Q: The target is small ubiquitin-related modifier: MSLSDFHSYKMEMGIHFKVKMTTPLKKLKKSYCQRQGVPVNSLRFLFEGQRIADNHTPEELGMEEEDVIEVYQEQIGGHSTV

The starting antibody Fv, each chain numbered sequentially, is: VH: QVQLQESGPGLVKPSETLSLTCTVSGFSVSDSFLHWVRQAPGKGLEWLGVILDEDVDLYNTPFTSRLTISVDTSKNQFSLKLSSVTAADTAVYYCAREIDKSLAHWGQGTLVTVSS VL: EIVLTQSPDFQSVTPKEKVTITCRASQSVGSYLHWYQQKPDQSPKLLIKHASTLHSGIPSRFSGSGSGTDFTLTINSLEAEDAATYYCQQSDSLRLTFGQGTKLEIK

This is the structural model for those sequences.
């Protein structure tokens, strides 16, 4: 059973990310930003209201199948576009 | 010269696993976002998923429980496994290469028929 | 999910006519809308990327326009070899979606 079925809902339905439980979530954050064409530091990623650090893994965060990662615009130095 | 070519069994029995390989040349599998897309006979195109990184994939939700996409960088190959197939999975399967957010290169496609 | 609706579903056309195919998105996709041509028993072929950019090697009789939700593919003086099914596809969202297709036949 895949433990890595995550999705981010921000006006999009019908997509799941699959990530291994031991994979540092920096890879997910980088891949998402690269796919969206935005700088890595322009977005923040949350699990259950907590910011996901680069070295966090799904296992360390206690993530389960179908858990949600939320994605928001980062507020750095007046930068507000994504 | 950029090429993508799908290969695998053309006939799969119901409930078994459909397994396909896309062999690429002219670029490395690690240098592009690679997609699987299928087309049932006489129907439109259906996106299945994409490899973003060797450890990070995006899957179309209806396929999340049955679909596995993987990459083998040493063989320059990109693979698909779809478990528990039914007749509804009969389709031509394409691998495709994304460049600048469009699908610029496509394999020739391979028909997979699910039948007893 | 971003739904792409093409019009018409089918059109029978005379050579040398101007043909217009439309694609309407259920929400804005900016300019991340692409057009593909698929001839019988062939894989899709990219024609137009980013709404209006002609892909390398595609004849100049093909053009694309639009942004946001309303997009148009135009074939300016149809040739017999243009008989095919045409699909729009968006990549603004992480989940890629295709229009249902528009089949063009030659009268």
């Amino acid at each position: 059973m895949s433990l890595s079925d995550f999705h981010s809902y921000k006006m999009e339905m019908g997509i799941h990310f699959k990530v291994k439980m031991t994979t540092p979530l920096k890879k997910l954050k980088k891949s998402y930003c690269q796919r969206q064409g935005v700088p890595v530091n322009s977005l923040r990623f949350l699990f259950e209201g907590q910011r996901i650090a680069d070295n966090h893994t799904p296992e360390e965060l206690g993530m389960e199948e179908e858990d949600v990662i939320e994605v928001y615009q980062e507020q750095i130095g007046g930068h507000s576009t994504v | 010269q950029v090429q993508l070519q799908e290969s695998g069994p053309g006939l799969v029995k119901p409930s078994e696993t459909l397994s396909l390989t896309c062999t690429v040349s002219g670029f490395s599998v690690s240098d592009s976002f690679l997609h699987w897309v299928r087309q049932a006979p006489g129907k439109g195109l259906e996106w299945l998923g994409v490899i973003l990184d060797e450890d990070v994939d995006l899957y179309n939700t209806p396929f999340t429980s049955r679909l596995t996409i993987s990459v083998d960088t040493s063989k320059n190959q990109f693979s698909l496994k779809l478990s528990s197939v039914t007749a509804a999975d009969t389709a031509v399967y394409y691998c495709a290469r994304e460049i600048d957010k469009s699908l610029a290169h496509w394999g020739q496609g391979t028909l997979v028929t699910v039948s007893s | 999910e971003i739904v792409l609706t093409q019009s018409p579903d089918f059109q029978s056309v005379t050579p040398k006519e101007k043909v217009t195919i439309t694609c309407r998105a259920s929400q804005s996709v900016g300019s991340y809308l692409h057009w593909y041509q698929q001839k019988p028993d062939q894989s899709p072929k990219l024609l137009i990327k980013h709404a209006s950019t002609l892909h390398s090697g595609i004849p100049s009789r093909f053009s694309g326009s639009g942004s946001g939700t309303d997009f148009t593919l135009t074939i300016n003086s149809l040739e017999a070899e243009d008989a095919a099914t045409y699909y729009c596809q968006q990549s603004d969202s992480l989940r890629l979606t295709f229009g249902q297709g528009t089949k063009l036949e030659i009268k």

A: All structures and binding effects discussed here are computed predictions rather than measurements.

Q: Light L96 only grazes target R35. What does L to R at position 96 do?

A: The variant is predicted to bind more weakly, so the start remains the baseline. The arginine cannot be placed reliably, though repulsion from target R35 is a plausible cause.

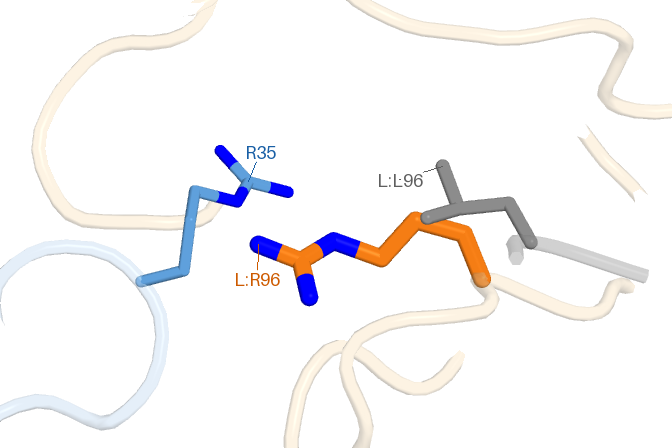
Light L to R at position 96 near target R35, with the old side chain gray, the new one orange and target residues blue. Throughout, dashed lines are the polar contacts of just the one model drawn; the text counts only contacts that most of the models share.

Q: Heavy D57 shares a backbone hydrogen bond with target K18. What about D to I at position 57?

A: This is expected to be a stronger binder and becomes the baseline. Isoleucine keeps the backbone bond and adds nonpolar contact with target F6, which probably helps. Nearby, heavy D55 gains hydrogen bonds to target K20 and T23.

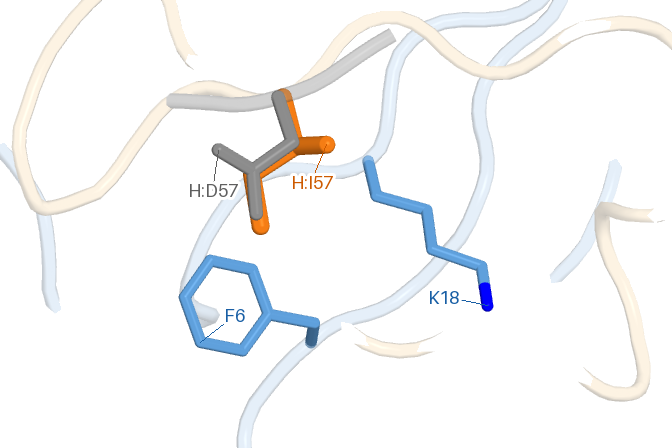
Heavy D to I at position 57, with target F6 and K18.

Q: Heavy L58 rests on target F17, and heavy E98 forms a salt bridge with target R35. What if L to T at position 58 comes with E to D at position 98?

A: The variant is predicted to bind more tightly, and both mutations carry forward. Both contacts persist, while heavy K101 now lies against target R35 and the light D92 backbone bonds to target Q36. Smaller side chains may allow a closer fit, but this comparison cannot credit either alone.

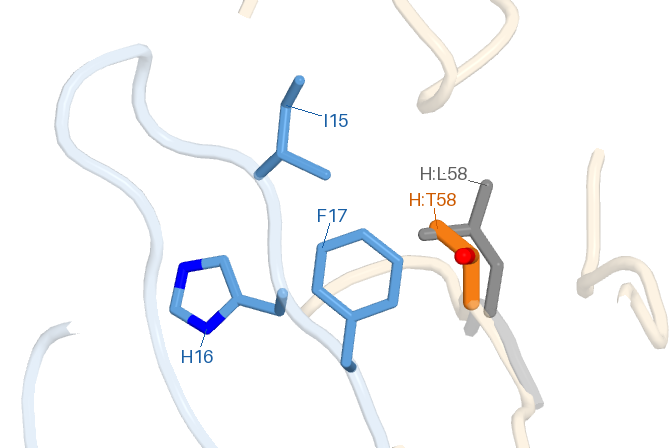
Heavy L to T at position 58, with target I15, H16 and F17.

Q: Heavy F33 lies against Q34 and R35 in the target's helix. How does F to N at position 33 fare?

A: It is expected to be a much weaker binder. Asparagine hardly reaches target R35, and heavy L52 loses its contact with that residue. The ring's broad surface probably supports this patch.

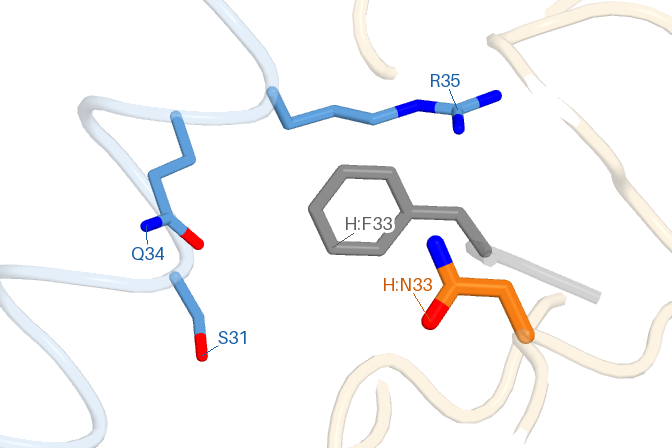
Heavy F to N at position 33, with target S31, Q34 and R35.

Q: And heavy F to Y at position 33, starting from those same contacts?

A: Binding is predicted to be weaker, so phenylalanine stays. Tyrosine keeps contact with target R35 but loses Q34, suggesting that the added hydroxyl fits poorly.

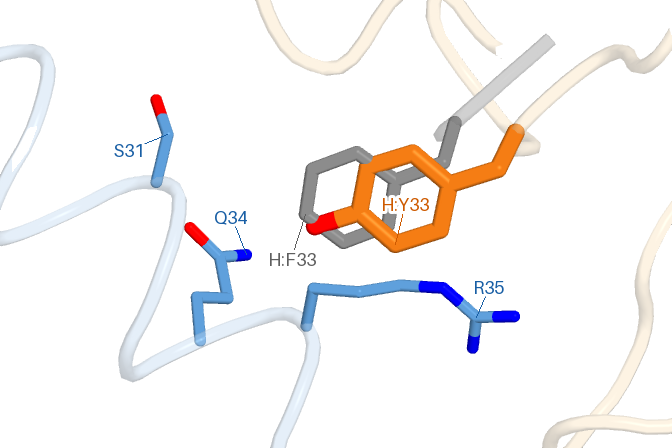
Heavy F to Y at position 33, with target S31, Q34 and R35.

Q: Heavy Y59 hydrogen-bonds to target S8 and touches target H16 and K18. What follows from Y to Q at position 59?

A: This variant is predicted to bind far more tightly and becomes the baseline. Glutamine still touches target K18 and pairs backbone to backbone with target H16, which also gains a hydrogen bond from heavy T61. A slimmer side chain may help the loop settle along the target strand.

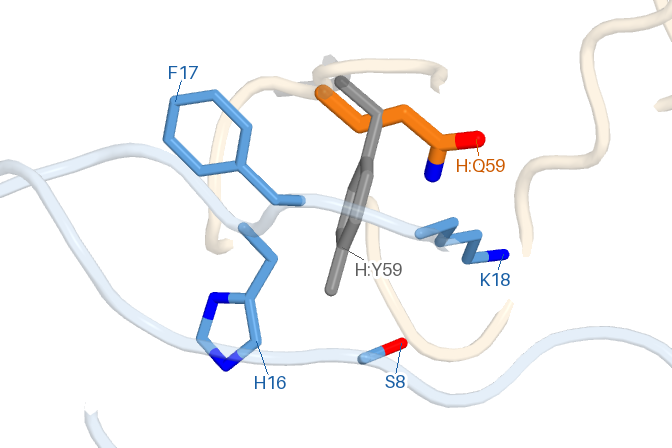
Heavy Y to Q at position 59, with target S8, H16 and K18.

Q: Heavy T58 sits on target F17. What about T to A at position 58?

A: The result is expected to be a stronger binder, and alanine joins the baseline. It still contacts target F17, while light S93 and L94 gain hydrogen bonds to target E12. A methyl group seems sufficient here and may suit the aromatic neighbor better than a hydroxyl does.

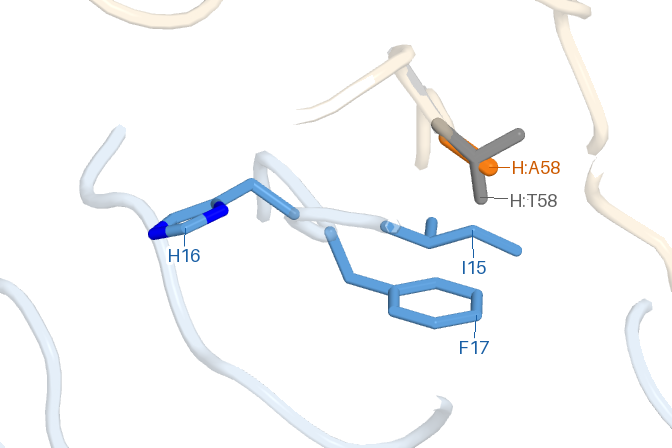
Heavy T to A at position 58, with target I15, H16 and F17.

Q: Light L96 still just brushes target R35. What does L to K at position 96 do?

A: It is predicted to bind more weakly, so leucine stays. Lysine puts a positive charge near target R35, and light-chain contacts with target E12, Y32 and Q36 disappear. Repulsion would explain both this result and the arginine one.

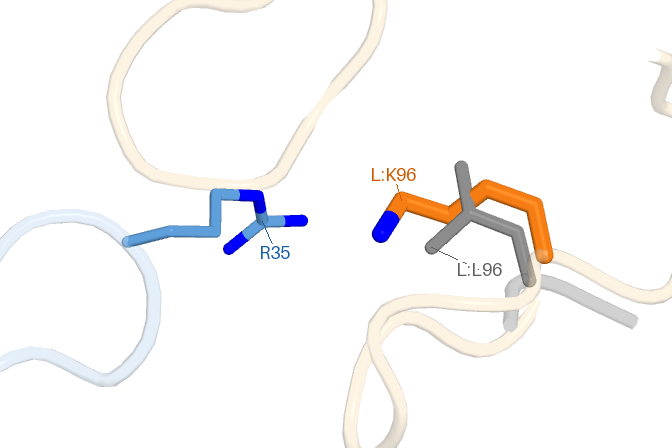
Light L to K at position 96, with target R35.

Q: Heavy L52 touches both F17 and R35 of the target. How about L to R at position 52?

A: A weaker binder is expected, and the mutation is dropped. Arginine gives up both contacts and only skims target Q34. A compact nonpolar group probably fits here better than a long, positive one.

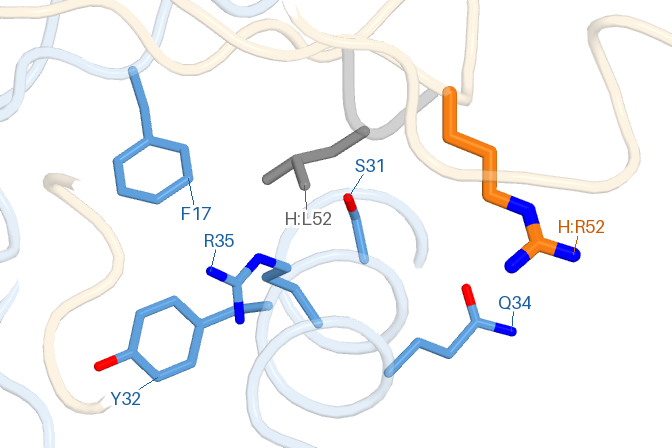
Heavy L to R at position 52, with target F17, Q34 and R35.

Q: Light R95 leans on target G14 and I15. What happens with R to G at position 95?

A: Predicted binding is about the same, and the baseline keeps arginine. Glycine scarcely contacts target I15, but heavy D53 gains a salt bridge to target K27 and light S91 a backbone bond to target R35. Either these compensate or the arginine contributes little.

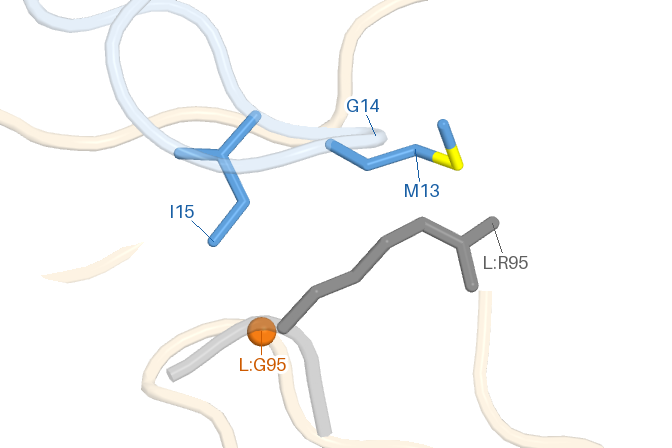
Light R to G at position 95, with target M13, G14 and I15.

Q: Heavy A58 contacts target F17. What about A to G at position 58?

A: Little change in binding is expected, so alanine remains. Glycine makes only faint contact with target I15, H16 and F17, and heavy I57 loses target F6. Any benefit of shrinking this side chain appears to end at alanine.

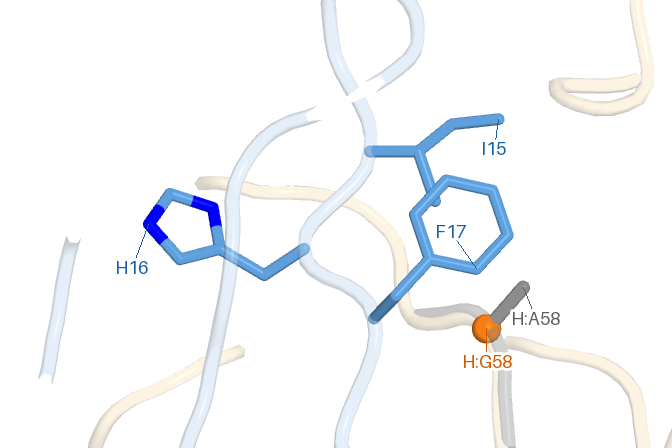
Heavy A to G at position 58, with target I15, H16 and F17.

Q: Heavy V56 nestles against K27 and L28 of the target helix. What does V to I at position 56 bring?

A: The variant is predicted to bind about as tightly, and valine stays. Isoleucine keeps both contacts and also reaches target V19, so there seems to be room for an extra carbon, without clear benefit.

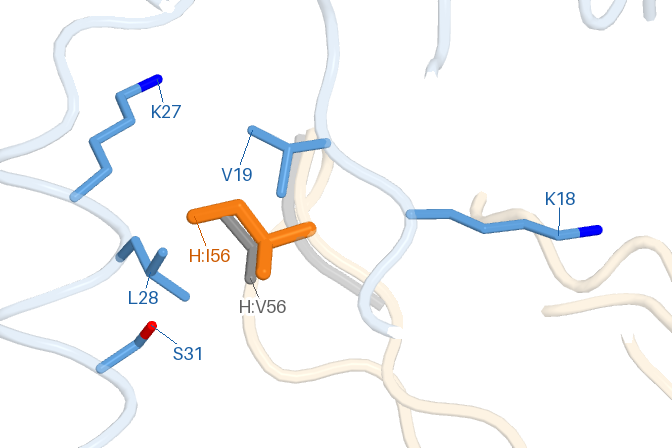
Heavy V to I at position 56, with target V19, K27 and L28.

Q: In this baseline, heavy F33 still meets target Q34 and R35. How does F to Y at position 33 fare here?

A: Again it is expected to be a weaker binder and is not kept. Tyrosine holds target R35 but loses Q34 as before, which suggests a local preference for the plain ring.

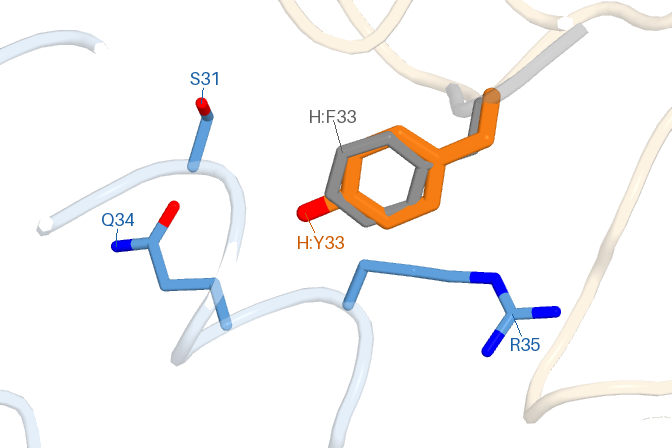
Heavy F to Y at position 33, with target S31, Q34 and R35.

Q: Heavy D98 touches target R35 and forms a salt bridge with it. What about going back, D to E at position 98?

A: Predicted binding is essentially unchanged, so aspartate stays. Glutamate makes both interactions, so either acid seems to serve. This hints that heavy position 58 drove the earlier paired gain, although the baseline has since changed.

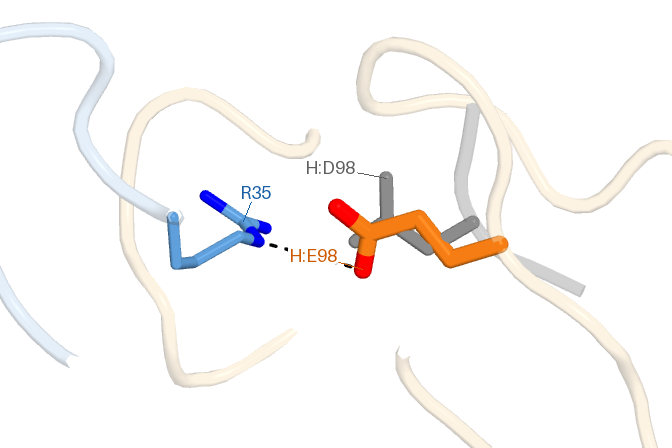
Heavy D to E at position 98, with target R35.

Q: Returning to heavy V56, against target K27 and L28, what does V to R at position 56 do?

A: This variant is predicted to bind far more weakly and is set aside. The arginine's placement is uncertain, so contacts cannot explain the loss. Its bulk and its positive charge near target K27 are possible causes.

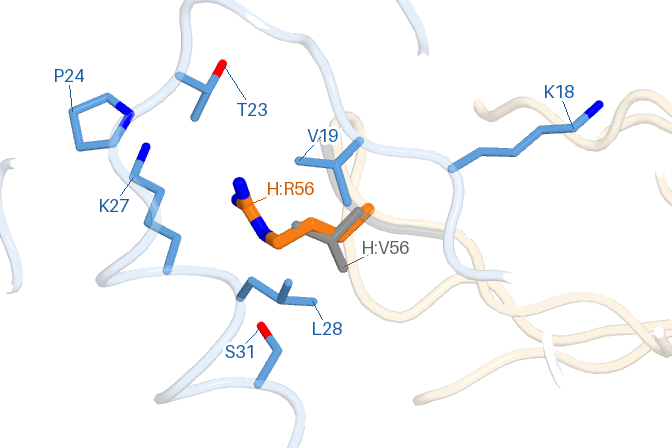
Heavy V to R at position 56, with target V19, K27 and L28.

Q: And heavy V to E at position 56, in the same spot?

A: It too is expected to be a much weaker binder, so valine remains. Glutamate touches target V19, K27 and L28 and hydrogen-bonds to target S31 and the L28 backbone. Heavy D55 gains a salt bridge to target K20 but loses its backbone bond there and its hold on target T23. With both charges disfavored and isoleucine tolerated, the site probably needs a nonpolar group.

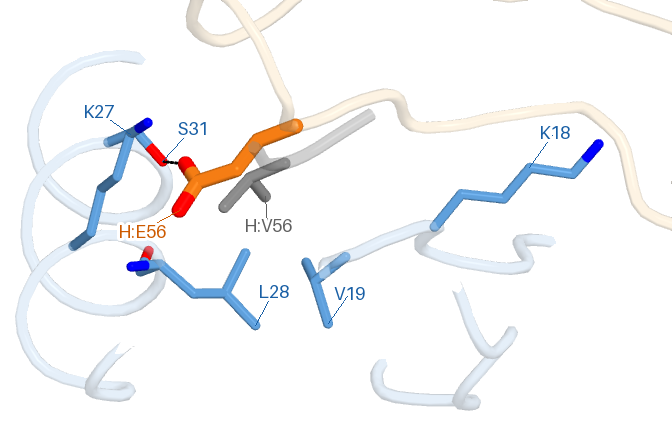
Heavy V to E at position 56, with target V19, K27, L28 and S31.

Q: Heavy D53 lies against target K27. What about D to E at position 53?

A: Binding is predicted to stay about level, and the baseline stands. Glutamate makes the same contact, so the extra length seems to matter little.

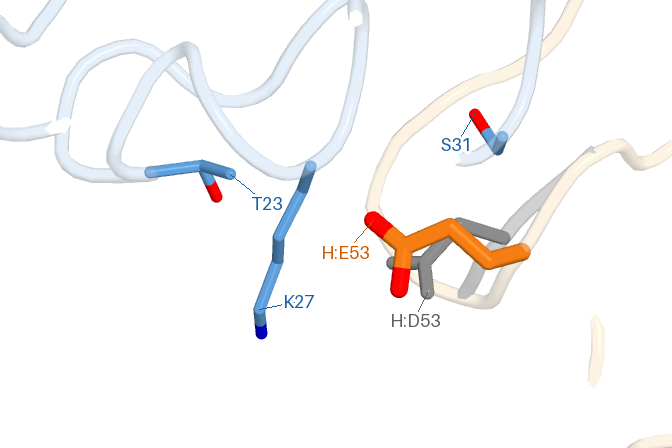
Heavy D to E at position 53, with target T23, K27 and S31.

Q: Which design is best overall?

A: The baseline with four heavy-chain mutations: D to I at position 57, L to A at position 58, Y to Q at position 59 and E to D at position 98. It is predicted to bind far more tightly than the start, with a confidently modelled interface.

Its sequence is: VH: QVQLQESGPGLVKPSETLSLTCTVSGFSVSDSFLHWVRQAPGKGLEWLGVILDEDVIAQNTPFTSRLTISVDTSKNQFSLKLSSVTAADTAVYYCARDIDKSLAHWGQGTLVTVSS VL: EIVLTQSPDFQSVTPKEKVTITCRASQSVGSYLHWYQQKPDQSPKLLIKHASTLHSGIPSRFSGSGSGTDFTLTINSLEAEDAATYYCQQSDSLRLTFGQGTKLEIK

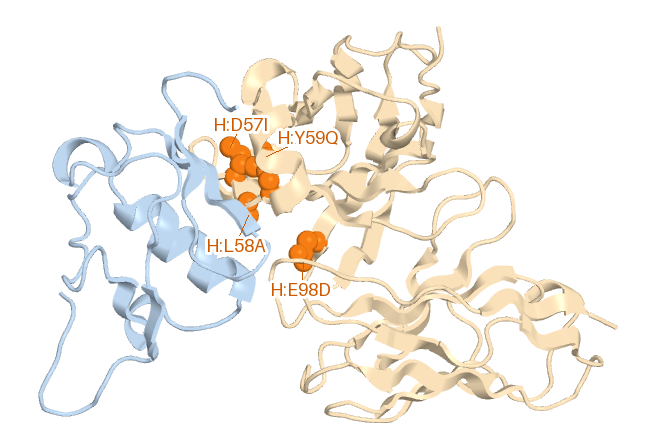
The final complex, with the target pale blue, the binder pale orange and side chains that differ from the start as orange spheres.

Q: What does this target want from a binder?

A: The predictions favor a heavy-chain loop that pairs its backbone with the target strand at H16, K18 and K20. Along it, they prefer isoleucine at heavy 57 against target F6, a small residue at heavy 58 against target F17, and glutamine over tyrosine at heavy 59.

Against the target helix, they favor phenylalanine at heavy 33, leucine at heavy 52 and valine or isoleucine at heavy 56, with either acid at heavy 98 pairing with target R35. Light L94 adds nonpolar contact with target I15, F17 and Y32, though no variant tests it.

They disfavor either charge at heavy 56, asparagine or tyrosine at heavy 33, and positive side chains at heavy 52 or light 96, near target R35.